The target is PurS, a subunit of phosphoribosylformylglycinamidine synthase from Aerococcus.

Target sequence: MYTVEVFVTYKESILDPQGQAIMQGVHQMGYEAVKNIRQGKYFQMEIAKEVGDVDQAVADICDRLLANVNMETYRYTIKEV

Starting minibinder sequence: SDIFLYIYKGEDVLIVIVTEDGKTVKHTVPKGTSSEEAAEKIASQFDDDYDMLVEIFKEALKMLQ

Predicted structure:
Amino acid sequence: MYTVEVFVTYKESILDPQGQAIMQGVHQMGYEAVKNIRQGKYFQMEIAKEVGDVDQAVADICDRLLANVNMETYRYTIKEV
Amino acid sequence: SDIFLYIYKGEDVLIVIVTEDGKTVKHTVPKGTSSEEAAEKIASQFDDDYDMLVEIFKEALKMLQ
């Protein structure tokens, strides 16, 4: 059994509207030391070992379903349990 | 000190990653944890500025609701 964690955010060059809204709120409180806030998506999956190439399977899921690869980037970790 | 905050929203959990002066802290907040409790636990991971960090994290987490 594999446990997979996926982290999805907007690409660094692309404005994150939710992150900007939170950062504006924090700046209005007076905390200008906060230079960047990003809000992303988190997914946790369990994948049976019978899938074969788990790295390829996770990459396919990320590319086709979890992330809009035109606007977002992702990273993932895979742990065999 | 510059603070970079990354909040990842999942179905049953939030993951908060804070980077300050090259130090990175990852904290997992279970669904149902109050913003105040989560903010206090995360802020306690830092040596300085506890009160300021509690307010920053509390506001950030409230805006996600």

Every structure and change in binding described here is a computational prediction, not a measurement.

## V13K + I15T

On the binder's second strand, V13 rests against the target's Y42, and I15 against its F7 and Y42. Does V13K + I15T improve recognition of the target? No; predicted recognition is about the same, so the starting design remains the current lead.

The lysine still meets Y42 and adds a hydrogen bond to target Q44, while the threonine only grazes the aromatic rings. Elsewhere, binder E59 and L64 pick up target V26 and Q18, respectively. Gains and losses may simply cancel.

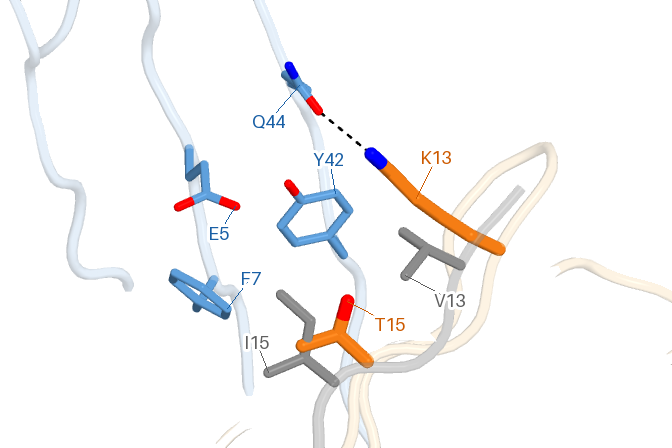
V13K + I15T beside target E5, F7, Y42 and Q44, with old side chains in gray, new ones in orange and target residues in blue. Dashes in these pictures mark polar contacts in a single prediction; the description keeps to bonds found in a majority of the models.

## Y6N

The binder's first strand pairs with a target strand, and there its Y6 lies against target R38. Does Y6N make this a weaker binder? No, it is predicted to be a far stronger one, and the mutant becomes the current lead.

The asparagine hardly reaches R38, so the contacts do not explain the gain. Perhaps the bulky ring is awkward to accommodate here, and a small polar side chain lets the strands settle together more easily.

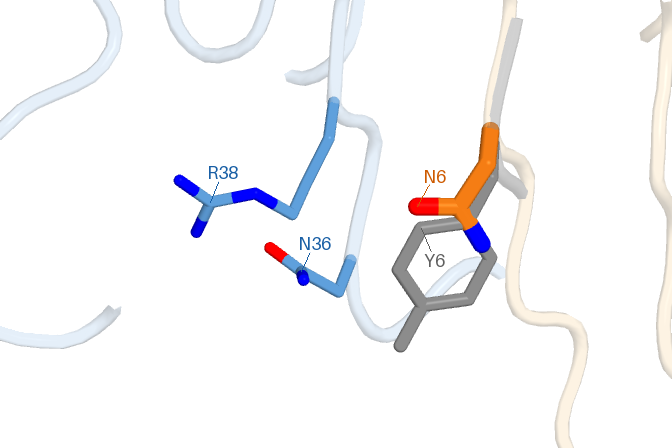
Y6N with target N36 and R38.

## E55A

E55, on the binder's second helix, leans on Y31 in a target loop. Would you keep the E55A mutant or drop it? Either way; modelled binding hardly shifts, and the current lead keeps its glutamate.

Alanine still touches Y31, while binder M63 gains contact with target A21, and binder L64 with target Q18. The negative charge at position 55 therefore seems dispensable.

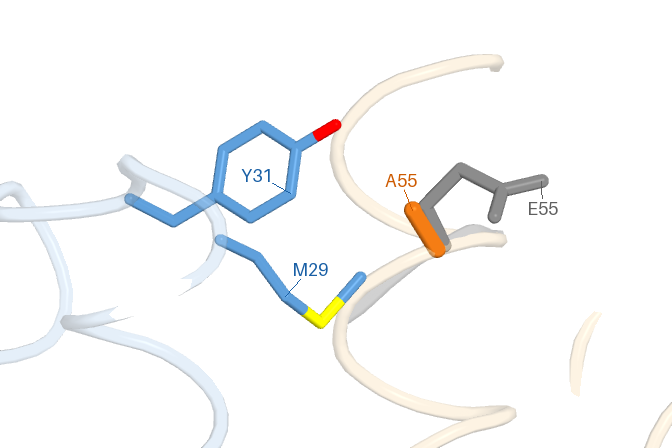
E55A with target M29 and Y31.

## I15V

Binder I15 sits against the rings of target F7 and Y42. Is complex formation favoured or disfavoured by I15V? Neither; it is predicted to be essentially unaffected, and the mutation is not carried forward.

Valine reaches both rings, and binder L64 gains contact with target Q18. Although a carbon shorter than isoleucine, valine is likewise nonpolar and branched next to the backbone, which probably lets it do the same job in a strand.

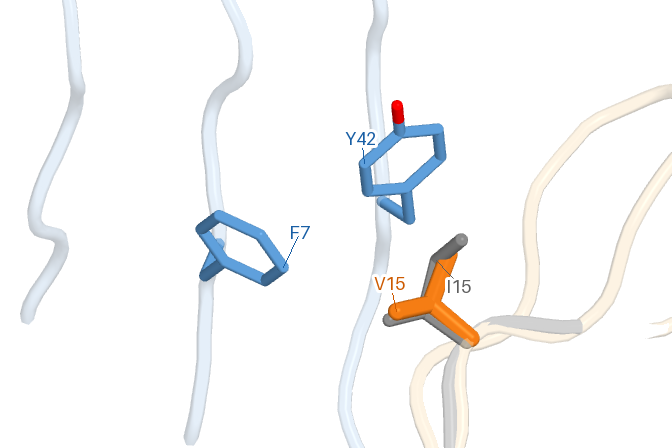
I15V with target F7 and Y42.

## E55F

Return to binder E55 and its partner, target Y31. If E55F were made, would binding suffer? Yes, predicted binding suffers badly, and the current lead stands.

Phenylalanine contacts target M29 as well as Y31, so touching more of the target is no guarantee of a better design. Since alanine is tolerated, losing the charge is unlikely to be the problem. More plausibly, the large ring disturbs how the helix sits against the target.

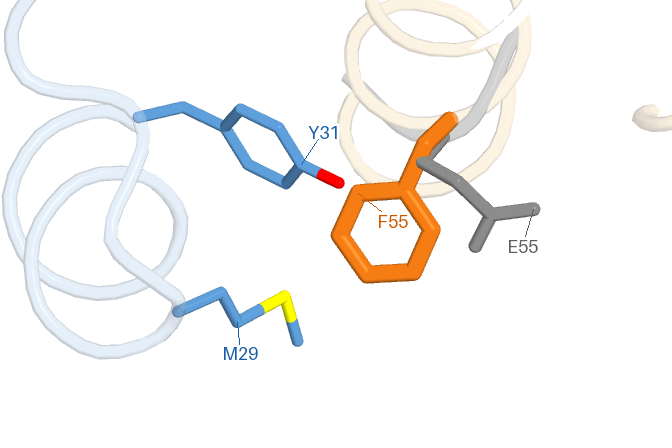
E55F with target M29 and Y31.

## I3F + Y8L

On the binder's first strand, I3 makes backbone hydrogen bonds to target A33 and K35 and nestles against A33 and V34. Binder Y8 spreads across target F7, T9, G40, K41 and Y42. Could I3F + Y8L boost affinity? No, predicted affinity falls sharply, and both mutations are left behind.

The phenylalanine retains the contacts of I3, but the leucine loses target T9 and K41. Target F7 also trades binder I15 for I17. Losing the tyrosine's broad coverage is a plausible cause, though extra bulk at position 3 could contribute, and this mutant cannot separate the two.

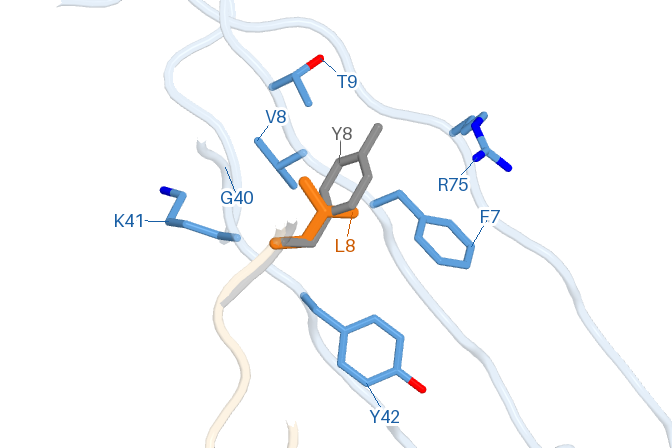
Y8L with target residues including F7, T9, G40, K41 and Y42.

## E55L + M63L

Along the binder's second helix, E55 touches target Y31, while M63 meets target I22 and has a hydrogen bond involving the backbone with target Q18. Does E55L + M63L improve recognition? No, computed recognition worsens, so the current lead is unchanged.

Binder L55 stays against Y31. Binder L63 touches target I22 and G25 but lacks the bond to Q18. Branched leucines may adapt less well here than the longer, flexible originals, but neither mutation can be blamed alone.

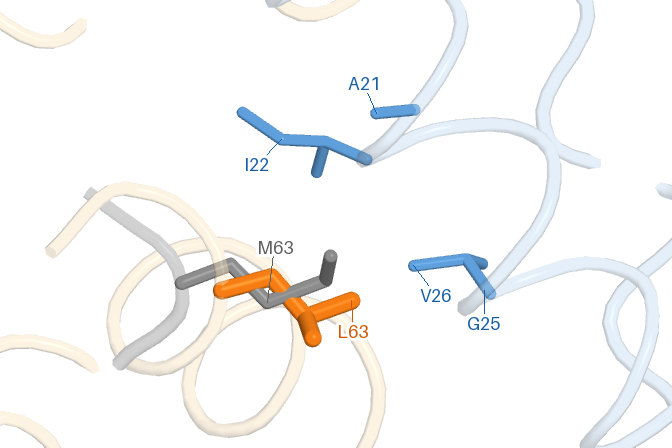
M63L with target A21, I22, G25 and V26.

## L5F + N6M

Midway along the binder's first strand, L5 bonds through its backbone to target N36 and R38 and rests its side chain on I37. Binder N6 just brushes R38. Does L5F + N6M make this a weaker binder? Yes, far weaker in the prediction, and the pair is dropped.

Phenylalanine keeps the leucine's partners, and methionine only skims target T9 and R38, so the contacts reveal little. The ring might crowd the paired strands, or position 6 might again be carrying too large a side chain.

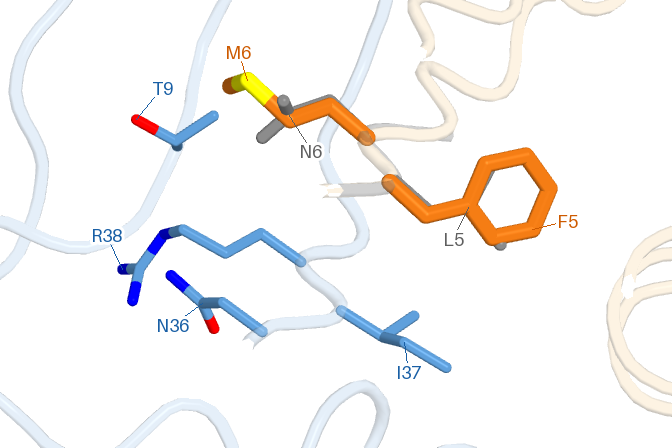
L5F + N6M with target T9, N36, I37 and R38.

## I3M

Binder I3 fits its side chain against target A33 and V34, with backbone bonds to A33 and K35. Would you keep the I3M mutant or drop it? Drop it; binding is expected to suffer.

Methionine preserves the backbone bonds and the V34 contact but loses the packing against A33. Isoleucine's compact branch probably fills this spot better, and it also favours the extended shape of a strand.

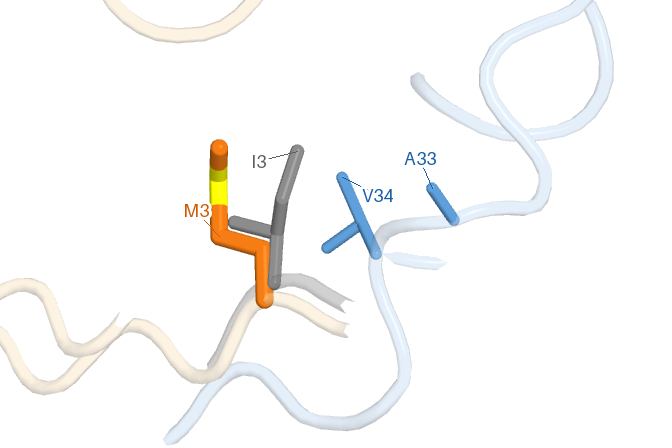
I3M with target A33 and V34.

## I56M

From the binder's second helix, I56 reaches target Y31 and V34. Is complex formation favoured or disfavoured by I56M? Disfavoured, according to the prediction, so isoleucine stays.

Methionine keeps both partners and also touches target V26, which leaves the decline unexplained by contacts alone. One possibility is that holding a flexible chain still in this hydrophobic patch costs more than the added contact returns.

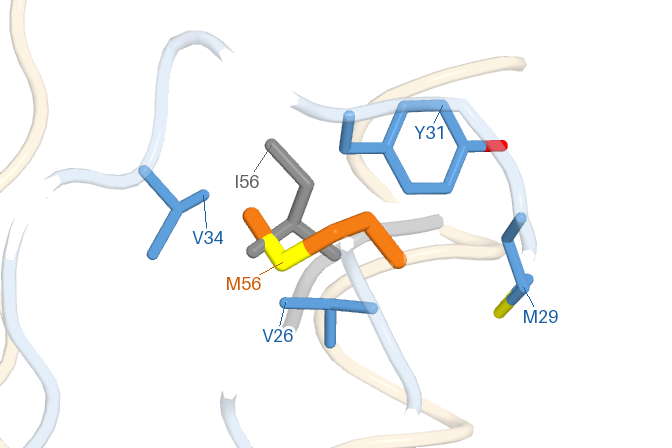
I56M with target V26, M29, Y31 and V34.

## L5I + L64A

Binder L5 lies on target I37 within the strand pairing, while L64, at the end of the binder's second helix, contacts target I22 and Q39. If L5I + L64A were made, would binding suffer? No, predicted binding actually improves. This mutant, which retains Y6N, becomes the current lead.

The isoleucine keeps I37 and the backbone bonds to target N36 and R38, whereas the alanine scarcely reaches I22 and Q39. Binder N6 now forms a hydrogen bond to R38, and binder K9 loses its contact with Q39. Isoleucine may steady the strand, or alanine may give the helix room to settle; the credit cannot be divided.

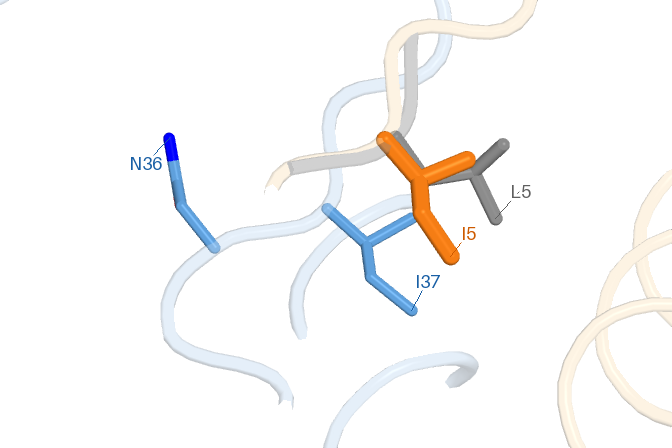
L5I with target N36 and I37.

## M52R

M52, also on the binder's second helix, lies against the ring of target Y31. Could M52R boost affinity? No, it greatly reduces modelled binding, and the current lead keeps methionine.

Arginine still touches Y31, so no lost partner accounts for the drop. The likelier issue is chemistry: a charged group is costly to shield from water, and this position may need a nonpolar side chain.

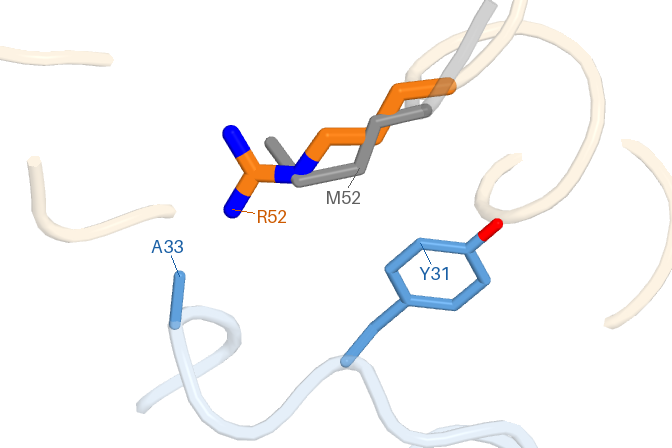
M52R with target Y31 and A33.

## I15N

In the current lead, binder I15 still contacts target F7 and Y42. Does I15N improve recognition? No, predicted recognition worsens, and the mutation is set aside.

Asparagine touches both rings, yet it fares worse than isoleucine. Recall that valine is tolerated, as is threonine alongside V13K. Those residues share isoleucine's strand-favouring branch, so asparagine may suffer from lacking that branch while also placing a polar amide against aromatic surfaces.

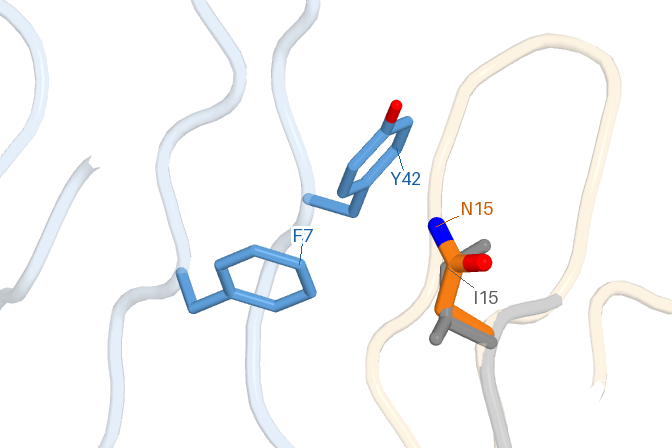
I15N with target F7 and Y42.

## E55A in a new background

With L5I + L64A in place, binder E55 continues to lean on target Y31. Does E55A now make a weaker binder? No, computed binding is about the same, and the current lead stays as it is.

Alanine again maintains the Y31 contact. The same result in two backgrounds strengthens the inference that the glutamate's acidic tip contributes little.

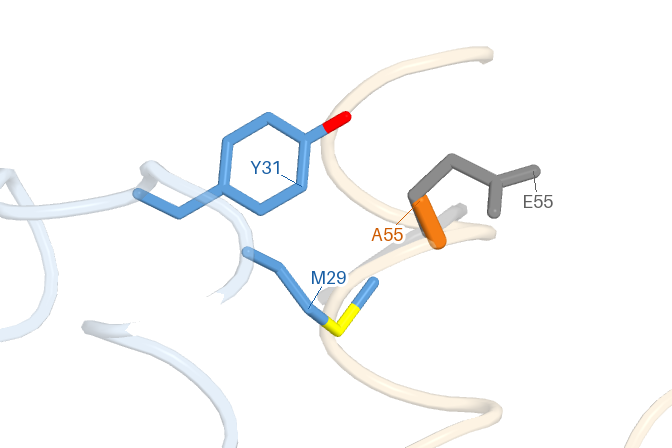
E55A with target M29 and Y31.

## I7H

Binder I7 sits within the first strand, its backbone hydrogen-bonded to target R38 and G40. Would you keep the I7H mutant or drop it? Drop it; predicted binding suffers severely.

The mutant cannot be placed reliably on the target, so its contacts are unknown. Histidine could in principle make the same backbone bonds, but its polar ring may unsettle the packing that holds the strand in position to make them.

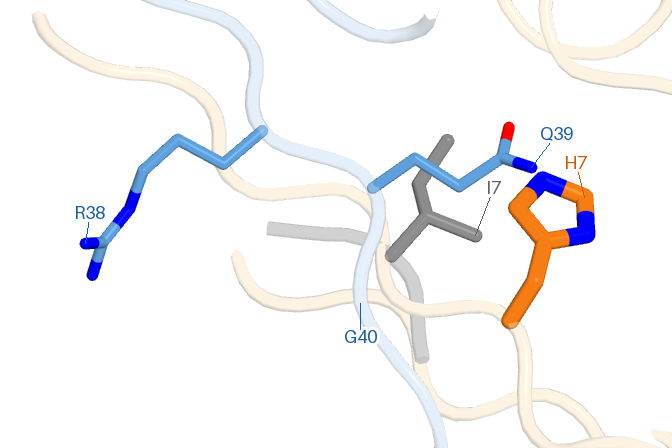
I7H, superimposed on the earlier design's pose, with target R38, Q39 and G40.

## I3M + E55H

Binder I3 touches target A33 and V34 and has backbone bonds to A33 and K35, while binder E55 meets target Y31. Is complex formation favoured or disfavoured by I3M + E55H? It is predicted to be strongly disfavoured, and neither mutation is kept.

Histidine touches Y31 and adds a hydrogen bond to it. Methionine keeps the backbone bonds but again loses packing against A33, and binder N6 loses its bond to target R38. I3M is harmful alone in the earlier background, so it probably contributes; the histidine ring may add to the cost.

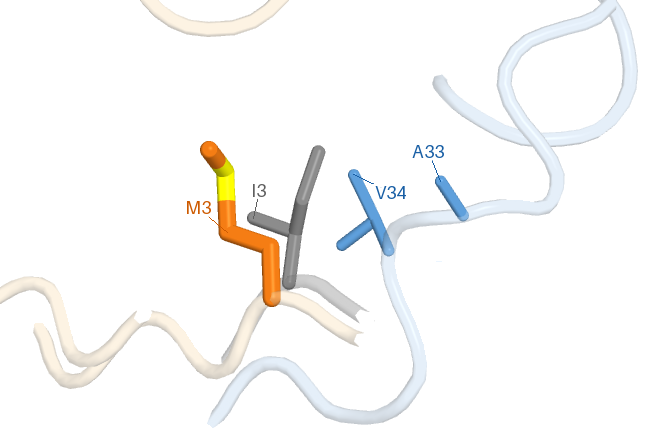
I3M with target A33 and V34.

## D2Y

At the start of the binder's first strand, D2 lies against target K35. If D2Y were made, would binding suffer? Yes, modelled binding suffers greatly, and aspartate stays.

No trustworthy arrangement of the complex emerges, so any explanation is tentative. Aspartate may offer a useful negative charge near the lysine, or tyrosine may be too bulky for this end of the strand.

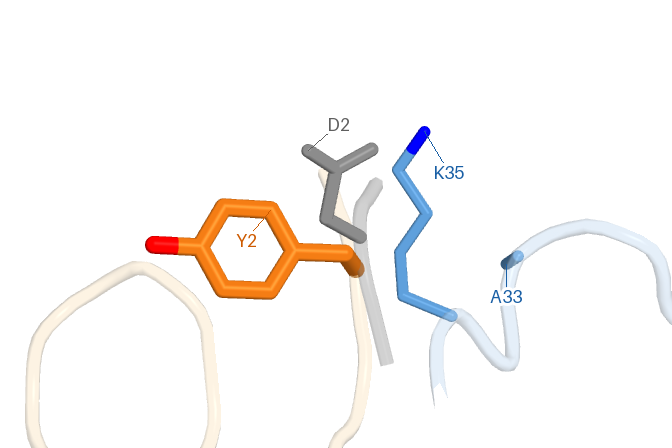
D2Y with target A33 and K35.

## What this target wants

The best design overall carries L5I + Y6N + L64A. It is predicted to bind far better than the start, with a confidently modelled interface.

Final sequence: SDIFINIYKGEDVLIVIVTEDGKTVKHTVPKGTSSEEAAEKIASQFDDDYDMLVEIFKEALKMAQ

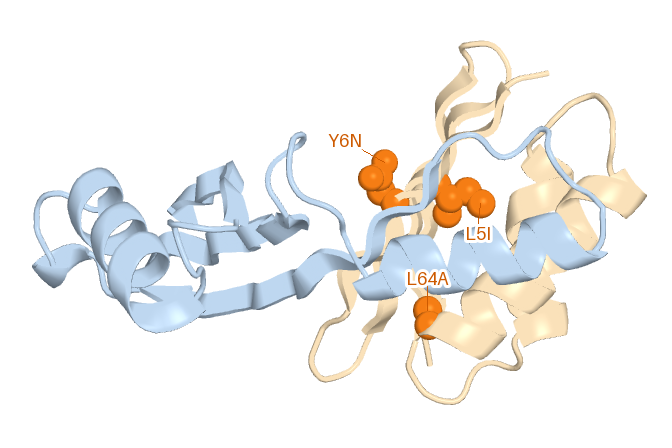
The whole final complex, with the target in pale blue, the binder in pale orange and the side chains that differ from the start as orange spheres.

The predictions favour a binder whose first strand pairs with the target from A33 to Y42, through backbone hydrogen bonds at binder positions 3, 5, 7 and 9. The best version has isoleucine at 3, 5 and 7, aspartate at 2 beside target K35, and a small polar asparagine at 6 beside target R38. Tyrosine at 8 covers a broad patch around target F7 and Y42, although positions 5 and 8 are tested only in paired mutations. Next to those same rings, binder position 15 suits a branched residue such as isoleucine or valine.

On the binder's second helix, the predictions favour nonpolar M52 and I56 against target Y31, and the best design retains M63 beside target I22. Position 55 accepts glutamate or alanine, and alanine serves at 64, at least together with L5I.

The binder changes they argue against are aromatic rings at 2, 6 and 55, histidine at 7, asparagine at 15, arginine at 52, and flexible methionine in place of isoleucine at 3 or 56.